# Side-chain changes in a minibinder against a DinB family protein

The target was a DinB family protein from Mycetocola.

Target sequence: MQREDPHPTGDEREILVSLLDFHRATILDKTAGLSAAQLGTASTVSTLTLGGLLRHLTFVEDIWFIRRFRGLRVPEPWASAPWSDDPDWELTSAAGFTAERLRGDYLAAIERSRDLLCSADLSALAEVPDQHGTHWNLRGIIAHLIEETARHNGHADIIREALDGVVGE

Starting minibinder sequence: GSVNPNGNVDFGPGVYNIVADTPEAEELYHYVVEEARKRKLNLTKKDMYKIYDLWKEKPDWSFEEVLDKYVEMLQ

Modelled complex:
Amino acid sequence: MQREDPHPTGDEREILVSLLDFHRATILDKTAGLSAAQLGTASTVSTLTLGGLLRHLTFVEDIWFIRRFRGLRVPEPWASAPWSDDPDWELTSAAGFTAERLRGDYLAAIERSRDLLCSADLSALAEVPDQHGTHWNLRGIIAHLIEETARHNGHADIIREALDGVVGE
Amino acid sequence: GSVNPNGNVDFGPGVYNIVADTPEAEELYHYVVEEARKRKLNLTKKDMYKIYDLWKEKPDWSFEEVLDKYVEMLQ
């Protein structure tokens, strides 16, 4: 996935999707070429790692589009994960995985999300409500994914700089 | 995000999405949230996952029986 600038002058779908894709590509660029050891390094005061962020964003894609928007069962590995032993499993299970595996899993989740979105109206309501009973519409879900991916890219920037001095957005 | 008044009562969106995987499991989730509030239980994300696991293992138990047993096990 090559990072391209957002499309600020398209229709609503083009604007939202291109901005989400910009941030999806940003974490992929930030993690390219790193070893499993580097991806698993907590280089700041936080326990967050670049590998953990990739896996967490993979989880977020699957939960919001597959489970919440489409009402389908939570996909693997999340459905069978040992959540009662480790409530942060989507972050911690990244340990020891290669960049190829973690980035590949994220790319696959992006493709699943695209397939689910290609025919849906931005006004379409999620099949499953949030924990407060609210059925988000698709534009709201995409906006949330933009927010979450961008926020974690900010974390990734700092983690990467602390890890090996590489800077930039 | 908004501050949760009880910190652990609603368990957050991540737990809900995993636990509420069927209509009955969703009912369990909301039952536990409401009972934790009423009984002033300090349940965590981990507790909600464990209650869900216990419920799956005890298909003949009511939500009340599952929660009561779990709370007993904490003591």
């Amino acid at each position: 996935m090559q990072r391209e600038d957002p499309h600020p002058t398209g229709d609503e779908r083009e604007i939202l999707v291109s901005l989400l894709d910009f941030h999806r590509a940003t974490i992929l660029d930030k993690t390219a070429g790193l070893s499993a050891a580097q991806l698993g390094t907590a280089s700041t005061v936080s326990t967050l790692t670049l590998g953990g962020l990739l896996r967490h964003l993979t989880f977020v894609e699957d939960i919001w589009f597959i489970r919440r928007f489409r009402g389908l069962r939570v996909p693997e590995p999340w459905a069978s994960a040992p959540w009662s032993d480790d409530p942060d499993w989507e972050l911690t299970s990244a340990a020891g995985f290669t960049a190829e595996r973690l980035r590949g899993d994220y790319l696959a989740a992006i493709e699943r999300s695209r397939d689910l979105l290609c025919s849906a109206d931005l006004s379409a309501l999620a099949e499953v409500p949030d924990q407060h009973g609210t059925h988000w519409n698709l534009r709201g879900i995409i906006a949330h994914l933009i927010e979450e991916t961008a926020r974690h890219n900010g974390h990734a920037d700092i983690i990467r700089e602390a890890l090996d001095g590489v800077v930039g957005e | 995000g908004s501050v949760n008044p009880n910190g652990n009562v609603d368990f957050g969106p991540g737990v809900y999405n995993i636990v509420a995987d069927t209509p009955e499991a969703e009912e369990l989730y909301h039952y536990v949230v409401e009972e934790a509030r009423k009984r002033k239980l300090n349940l965590t994300k981990k507790d909600m996952y464990k209650i869900y696991d216990l419920w799956k293992e005890k298909p003949d138990w009511s939500f009340e029986e599952v929660l009561d047993k779990y709370v007993e096990m904490l003591q």

All structures and effects on binding described here were computed, and none was measured.

## 1. Tyr16 to Gln and Lys50 to Phe

Changing binder Tyr16 to Gln and Lys50 to Phe lowered predicted affinity relative to the starting design, the first reference. Tyr16, in helix 1, had rested against target Asp130 and Gln131, while Lys50, in helix 3, grazed target Ser84. The variant could not be placed reliably on the target. Losing the broad aromatic ring may have mattered, but the two changes were not separated.

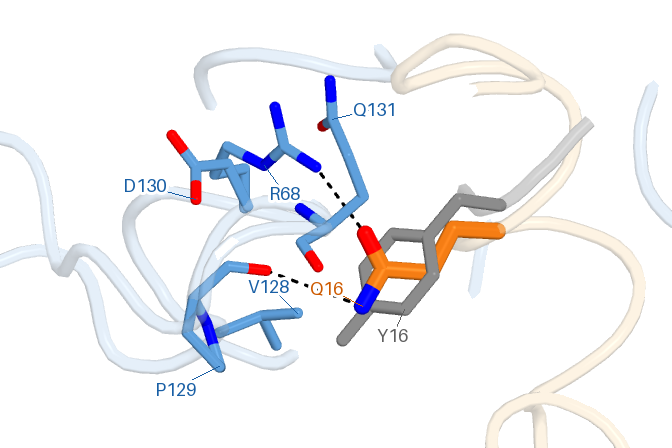
Binder Tyr16 to Gln, with the old side chain in gray, the new one in orange, and target residues including Arg68, Asp130 and Gln131 in blue. These views use one predicted model apiece and draw its polar contacts as dashes; the text counts only contacts that most of the models share.

## 2. Asp10 to Pro and Tyr49 to Phe

A binder with Asp10 to Pro and Tyr49 to Phe was predicted to bind more weakly. Loop position 10 lost its faint contact with target Gln131 and His132. In helix 3, Phe49 still lay against target Trp83, Ser84 and Pro87, but binder Lys46 left target Ser84 and Asp85. New contacts from binder Val3 and Pro5 apparently did not compensate. Either a stiffer loop or the missing hydroxyl could have been responsible.

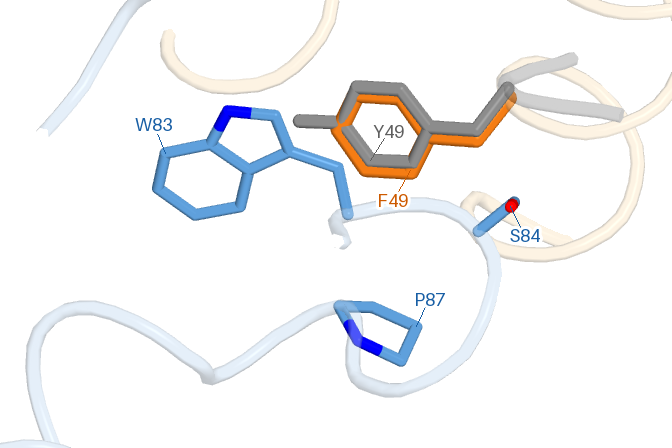
Binder Tyr49 to Phe, with target Trp83, Ser84 and Pro87.

## 3. Gly12 to Asp and Lys50 to Arg

The binder changes Gly12 to Asp and Lys50 to Arg were disfavored by the calculation. Loop residue Gly12 had brushed target Gln131, and Lys50 target Ser84, but neither replacement held a contact. The binder shifted, bringing its Tyr16 and Asn17 to target Trp64, while Asn17 lost target Ile63 and Arg68. The cost may have come from this rearrangement.

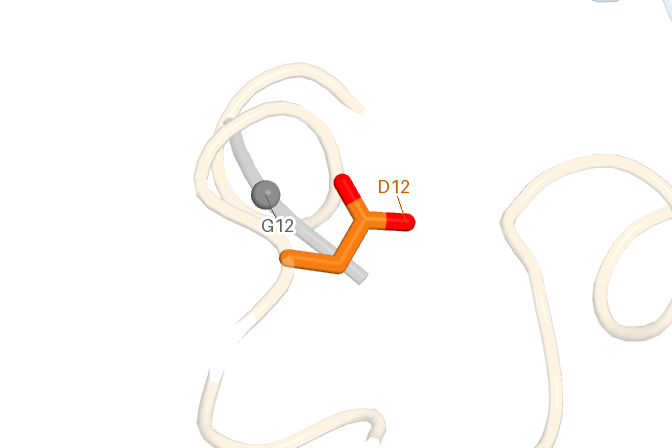
Binder Gly12 to Asp, with the old binder overlaid on the new pose and no target residue near enough to draw.

## 4. Asn17 to Glu

With binder Asn17 changed to Glu, predicted affinity rose. In helix 1, Asn17 had leaned on target Ile63 and hydrogen-bonded to target Arg68. Glu17 lay against target Ile63, Arg67 and Arg68, and formed a salt bridge with Arg68. A carboxylate probably suited these neighboring arginines better than a neutral amide did. Elsewhere, binder Lys45 reached target Pro87, while binder Pro13 left target Gln131. This variant became the reference.

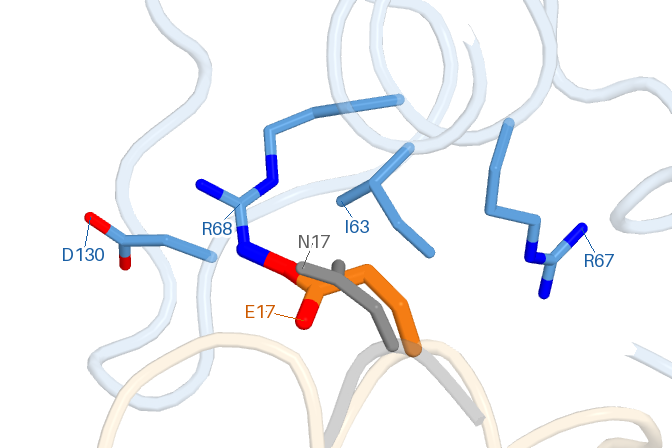
Binder Asn17 to Glu, with target Ile63, Arg67, Arg68 and Asp130.

## 5. Gly1 to Ser and Lys40 to Arg

Changing binder Gly1 to Ser and Lys40 to Arg left predicted affinity about the same. Both were loop positions without lasting target contact before or after, so these mild substitutions had little to act on. The reference was kept.

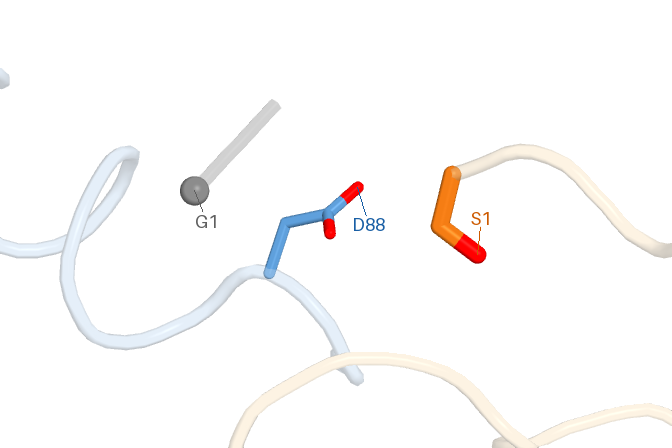
Binder Gly1 to Ser, with target Asp88 and the old binder overlaid on the new pose.

## 6. Gly12 to Tyr

Binder Gly12 to Tyr was computed to be unfavorable. Neither residue held a steady contact with the target, yet the binder moved, as it had in variant 3. Glycine allows backbone angles that other residues resist and takes up little room, so the loop may have needed it for its shape.

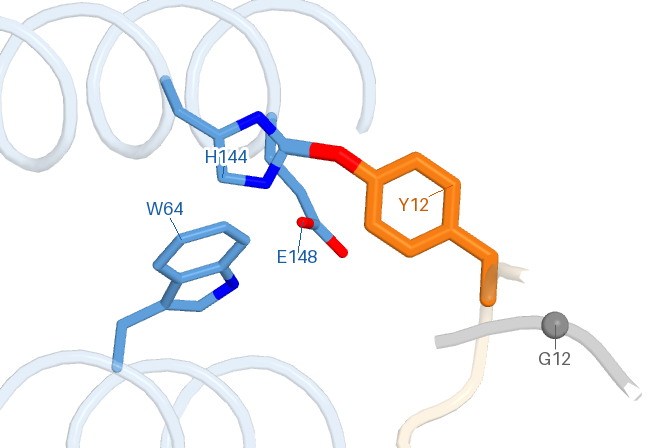
Binder Gly12 to Tyr, with target Trp64, His144 and Glu148.

## 7. Glu17 to Val and Ile18 to Ala

When binder Glu17 went to Val and Ile18 to Ala, predicted affinity fell sharply. Glu17 had supplied the salt bridge to target Arg68, and its helix 1 neighbor Ile18 had nestled among target Val74, Trp78 and Trp83. No dependable arrangement emerged for the variant. Valine cannot pair with a charge and alanine covers little hydrophobic surface, so two anchors were probably removed together.

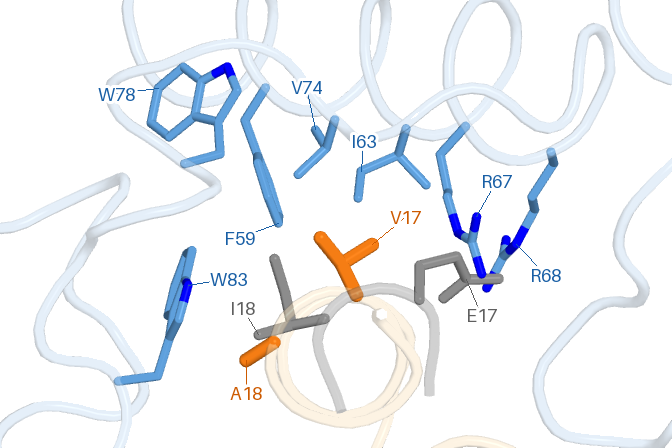
Binder Glu17 to Val and Ile18 to Ala, with target residues including Ile63, Arg68, Val74, Trp78 and Trp83.

## 8. Gly1 to Ser and Pro13 to Glu

The binder carrying Gly1 to Ser and Pro13 to Glu was predicted to bind more tightly. Position 1 still made no steady contact. Pro13 had made none either, but Glu13 reached from its loop to hydrogen-bond with target Trp64 and His144, despite the nearby negative charge of target Glu148. Both rings can donate hydrogen bonds to a carboxylate, and Ser1 had shown no benefit in variant 5, so Glu13 was the likelier cause. Both changes entered the reference.

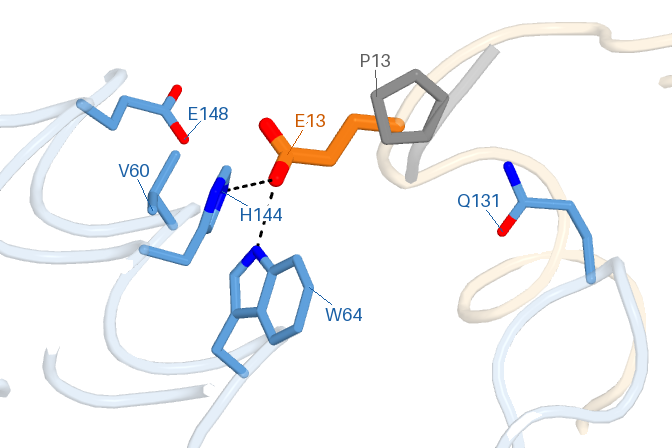
Binder Pro13 to Glu, with target residues including Trp64, His144 and Glu148.

## 9. Ser2 to Pro and Asn4 to Asp

Binder Ser2 to Pro with Asn4 to Asp was computed to be roughly neutral. Neither position in the N-terminal loop had engaged the target, and afterward only Asp4 skimmed target His132. The changes were not carried forward.

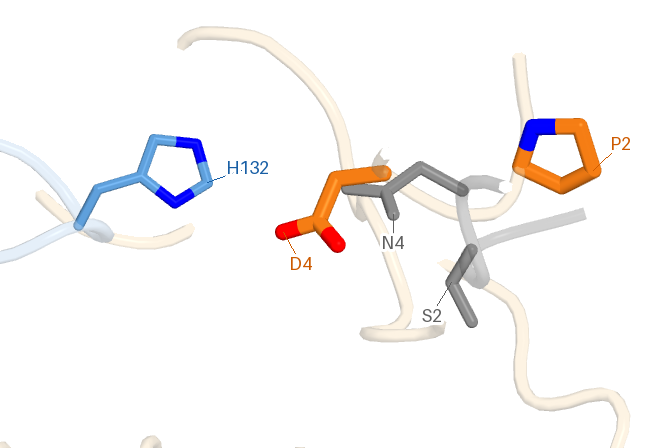
Binder Asn4 to Asp and Ser2 to Pro, with target His132.

## 10. Asn4 to Asp and Lys50 to Met

The binder changes Asn4 to Asp and Lys50 to Met were neither favored nor disfavored by the calculation. Asp4 now settled against target His132, Met50 met target Ser84 as lysine had, and binder Lys46 gained a hydrogen bond to that serine's backbone. The added contacts brought no clear gain, and the charge at position 50 seemed dispensable. The reference stood.

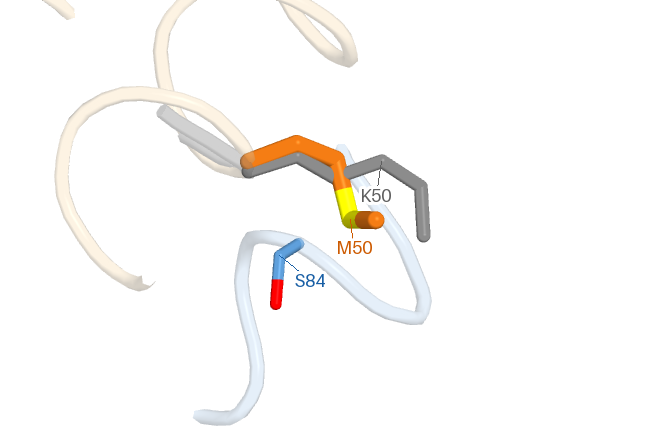
Binder Lys50 to Met, with target Ser84.

## 11. Glu13 to Asp and Tyr16 to Phe

With Glu13 to Asp and Tyr16 to Phe, the binder was predicted to bind more weakly. Phe16 preserved the ring's contacts with target Asp130 and Gln131. Asp13 lost the hydrogen bonds to target Trp64 and His144 and only grazed target Gln131. Being one methylene shorter, it probably lacked the reach, although the lost tyrosine hydroxyl may also have counted.

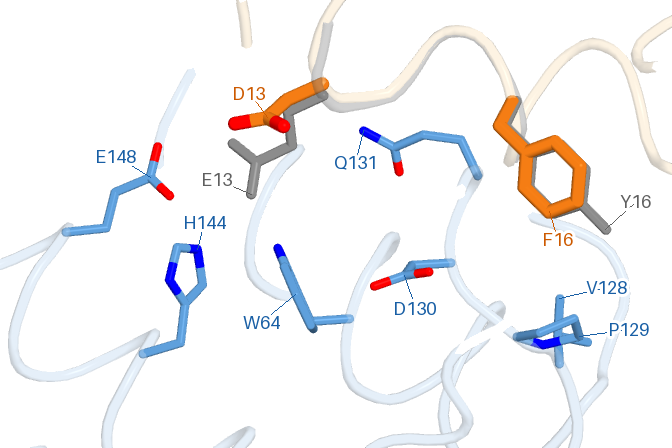
Binder Glu13 to Asp and Tyr16 to Phe, with target residues including Trp64, Asp130, Gln131 and His144.

## 12. Glu17 to Asp and Lys45 to Asp

Binder Glu17 to Asp together with Lys45 to Asp was favored by the calculation. Asp17 kept the contact with target Ile63 and the salt bridge to target Arg68, and lay against that arginine instead of target Arg67. Lys45, in helix 3, had touched target Pro87, hydrogen-bonded to its backbone and formed a salt bridge with target Asp88. Asp45 retained only a glancing contact with the proline, while binder Lys46 regained target Asp85.

The contacts did not readily explain the gain, and neither change could be credited alone. Both passed into the reference.

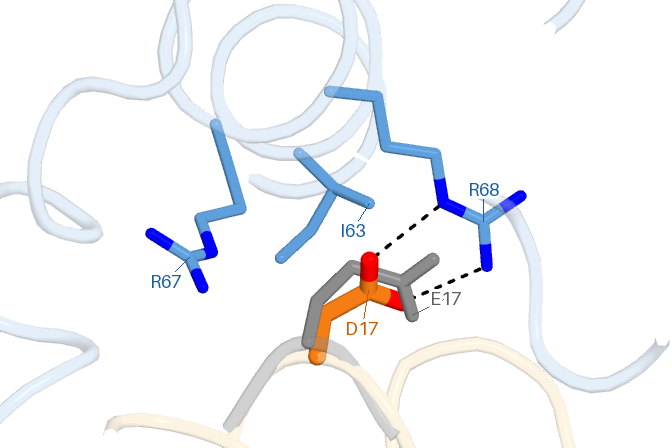
Binder Glu17 to Asp, with target Ile63, Arg67 and Arg68.

## 13. Asp17 to Asn and Asp21 to Glu

Changing binder Asp17 to Asn and Asp21 to Glu was computed to be strongly unfavorable. Asn17 stayed on target Ile63, but the salt bridge to target Arg68 became a hydrogen bond. Loop position 21, formerly just touching target Arg67, now also brushed target Arg73. Binder Glu13 met target Trp64 and paired with Arg68 instead, and binder Ile18 lost target Trp78. The missing charge at position 17 was a plausible cause, though Glu21 may have contributed.

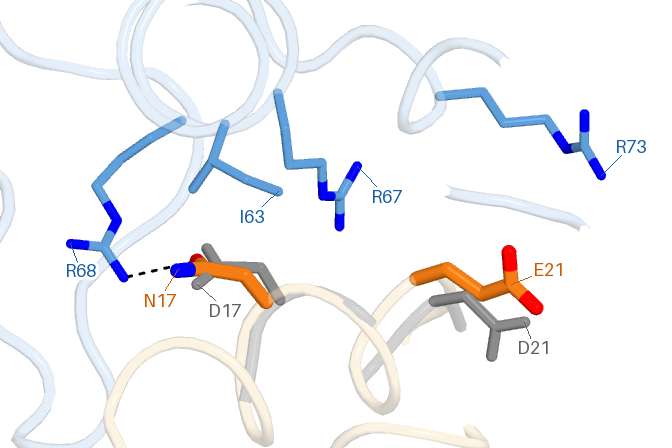
Binder Asp17 to Asn and Asp21 to Glu, with target Ile63, Arg67, Arg68 and Arg73.

## 14. Asp10 to Thr and Lys46 to Gln

After binder Asp10 went to Thr and Lys46 to Gln, predicted affinity hardly moved. Position 10 gave up its light contacts with target Gln131 and His132. Lys46, in helix 3, had stretched along target Ser84, Asp85 and Pro87, whereas Gln46 kept the proline contact and hydrogen-bonded to the serine's backbone. This looked like an even exchange, and the reference was retained.

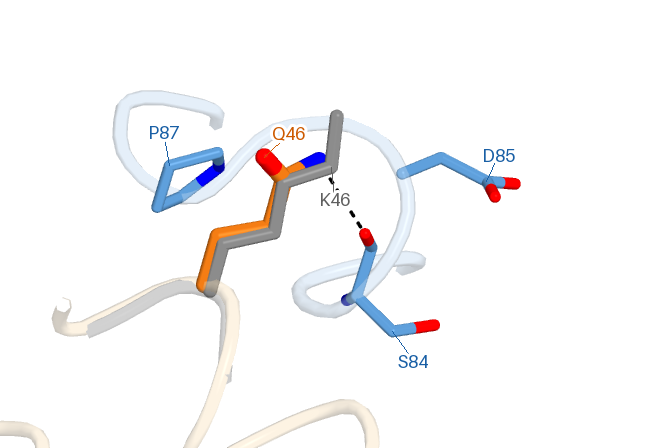
Binder Lys46 to Gln, with target Ser84, Asp85 and Pro87.

## 15. Asp10 to Asn and Asp17 to Asn

A binder with Asp10 to Asn and Asp17 to Asn was predicted to bind much more weakly. As in variant 13, Asn17 offered target Arg68 a hydrogen bond in place of a salt bridge, and binder Ile18 lost target Trp78. Asn10 lost the same faint contacts that Thr10 had shed without evident cost. Since Asn and Asp are nearly the same size, the two large losses pointed to the charge at position 17, although neither variant isolated it.

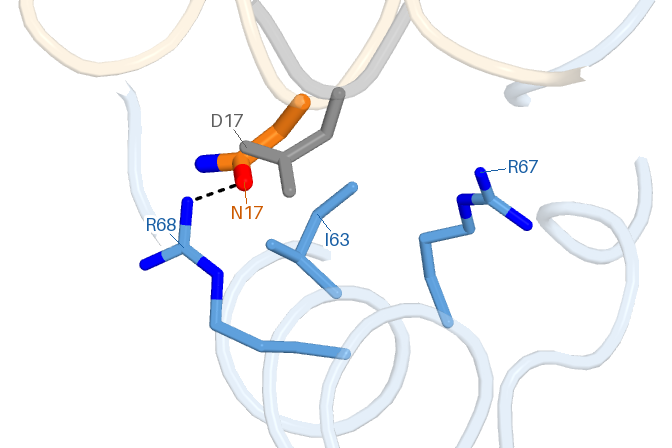
Binder Asp17 to Asn, with target Ile63, Arg67 and Arg68.

## 16. Asp21 to Tyr

Binder Asp21 to Tyr was disfavored by the calculation. Asp21 had lightly touched target Arg67, and the larger ring only skimmed target Arg67 and Arg73. Binder Asp17 gained contact with target Arg67, but binder Ile18 lost target Val74. Removing an acid near arginines, or disturbing the hydrophobic fit of Ile18, could have accounted for the result.

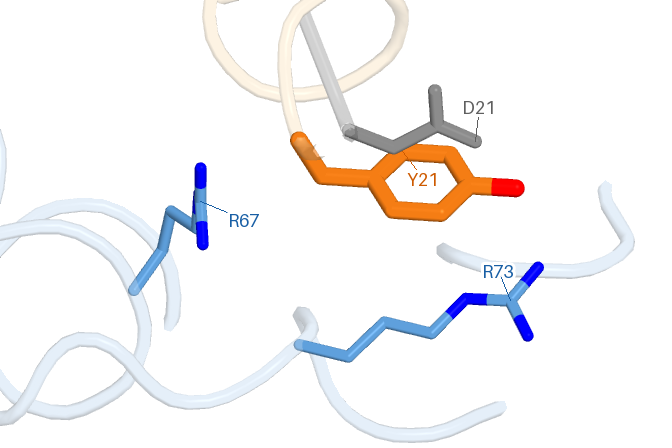
Binder Asp21 to Tyr, with target Arg67 and Arg73.

## 17. Glu13 to Arg

On changing binder Glu13 to Arg, predicted affinity fell. In this reference, Glu13 no longer showed its earlier hydrogen bonds but still sat near the like charge of target Glu148. Arg13 turned that apparent repulsion into a salt bridge, while binder Ile18 lost target Trp78. Accommodating the bulkier arginine may have cost more than the new ion pair returned.

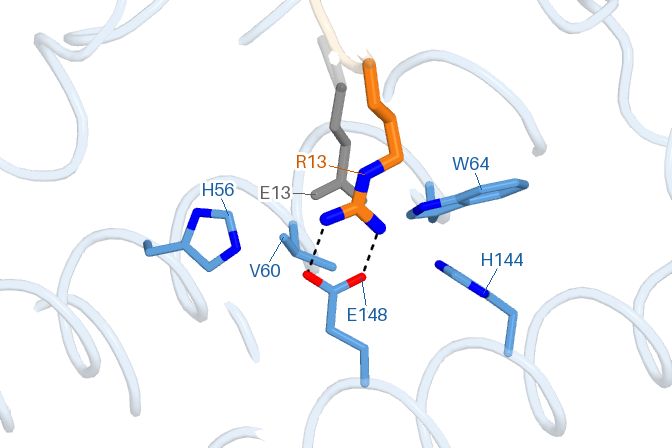
Binder Glu13 to Arg, with target His56, Val60, Trp64, His144 and Glu148.

## 18. Glu13 to Asp and Tyr49 to His

The binder changes Glu13 to Asp and Tyr49 to His were strongly disfavored by the calculation. Asp13 no longer lay close to target Glu148 and only brushed target Gln131. His49 kept target Trp83 and Ser84 but lost target Pro87. The smaller, more polar ring probably covered this loop less well, but Asp13 had also appeared in the disfavored variant 11, so the cost may have been shared.

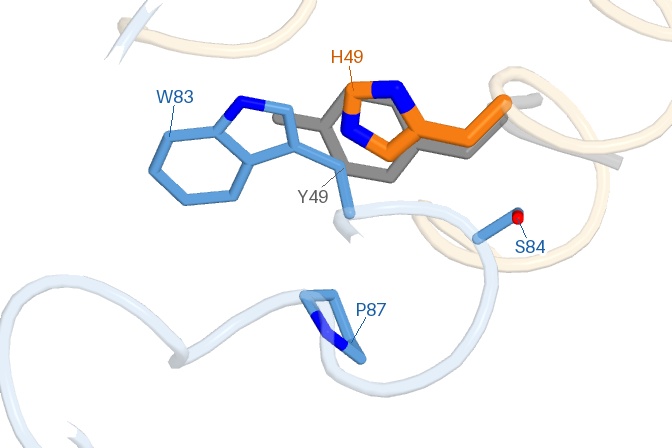
Binder Tyr49 to His, with target Trp83, Ser84 and Pro87.

## The resulting design

Variant 12 was the best overall and was predicted to bind much more tightly than the starting design. It carried Gly1 to Ser, Pro13 to Glu, Asn17 to Asp (by way of Glu) and Lys45 to Asp, and its interface was modelled with confidence.

Final sequence: SSVNPNGNVDFGEGVYDIVADTPEAEELYHYVVEEARKRKLNLTDKDMYKIYDLWKEKPDWSFEEVLDKYVEMLQ

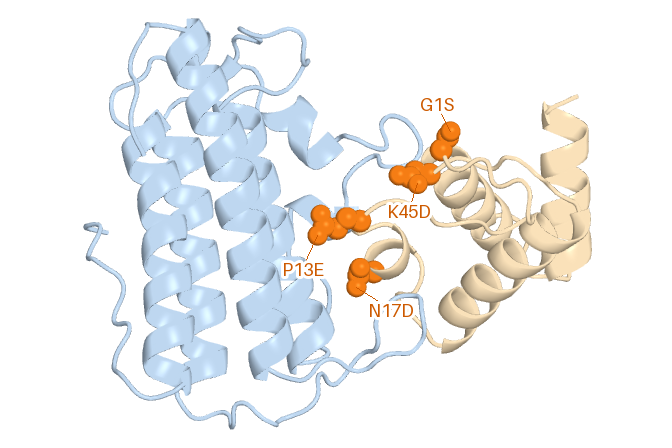
The final complex, with the target in pale blue, the binder in pale orange, and side chains that differ from the start as orange spheres.

## What this target wants from a binder

The predictions most clearly favored an acid at binder position 17, resting on target Ile63 and paired with target Arg68. Beside it, the favored design set hydrophobic Ile18 among target Phe59, Val74, Trp78 and Trp83, and several disfavored variants eroded that contact. At binder position 13, designs with Glu outranked those with Pro, Asp or Arg, a preference the final contacts did not explain.

Aromatic side chains covered two target loops: binder Tyr16 and Tyr29 at target Gln131, and binder Tyr49 at target Trp83, Ser84 and Pro87. Every variant replacing Tyr16 or Tyr49 was disfavored, though each carried a second change. Hydrogen bonds from the binder's Ala20 backbone to target Arg67, and from binder Asp53 to target Ser84, went untested, as did Tyr29. Binder positions 46 and 50 appeared to tolerate uncharged Gln and Met, respectively.

The predictions argued against neutralizing binder position 17, replacing Gly12 or enlarging Asp21, and, less directly, against shrinking Ile18 or Tyr49. They also favored keeping Glu13 over installing an arginine to pair with target Glu148.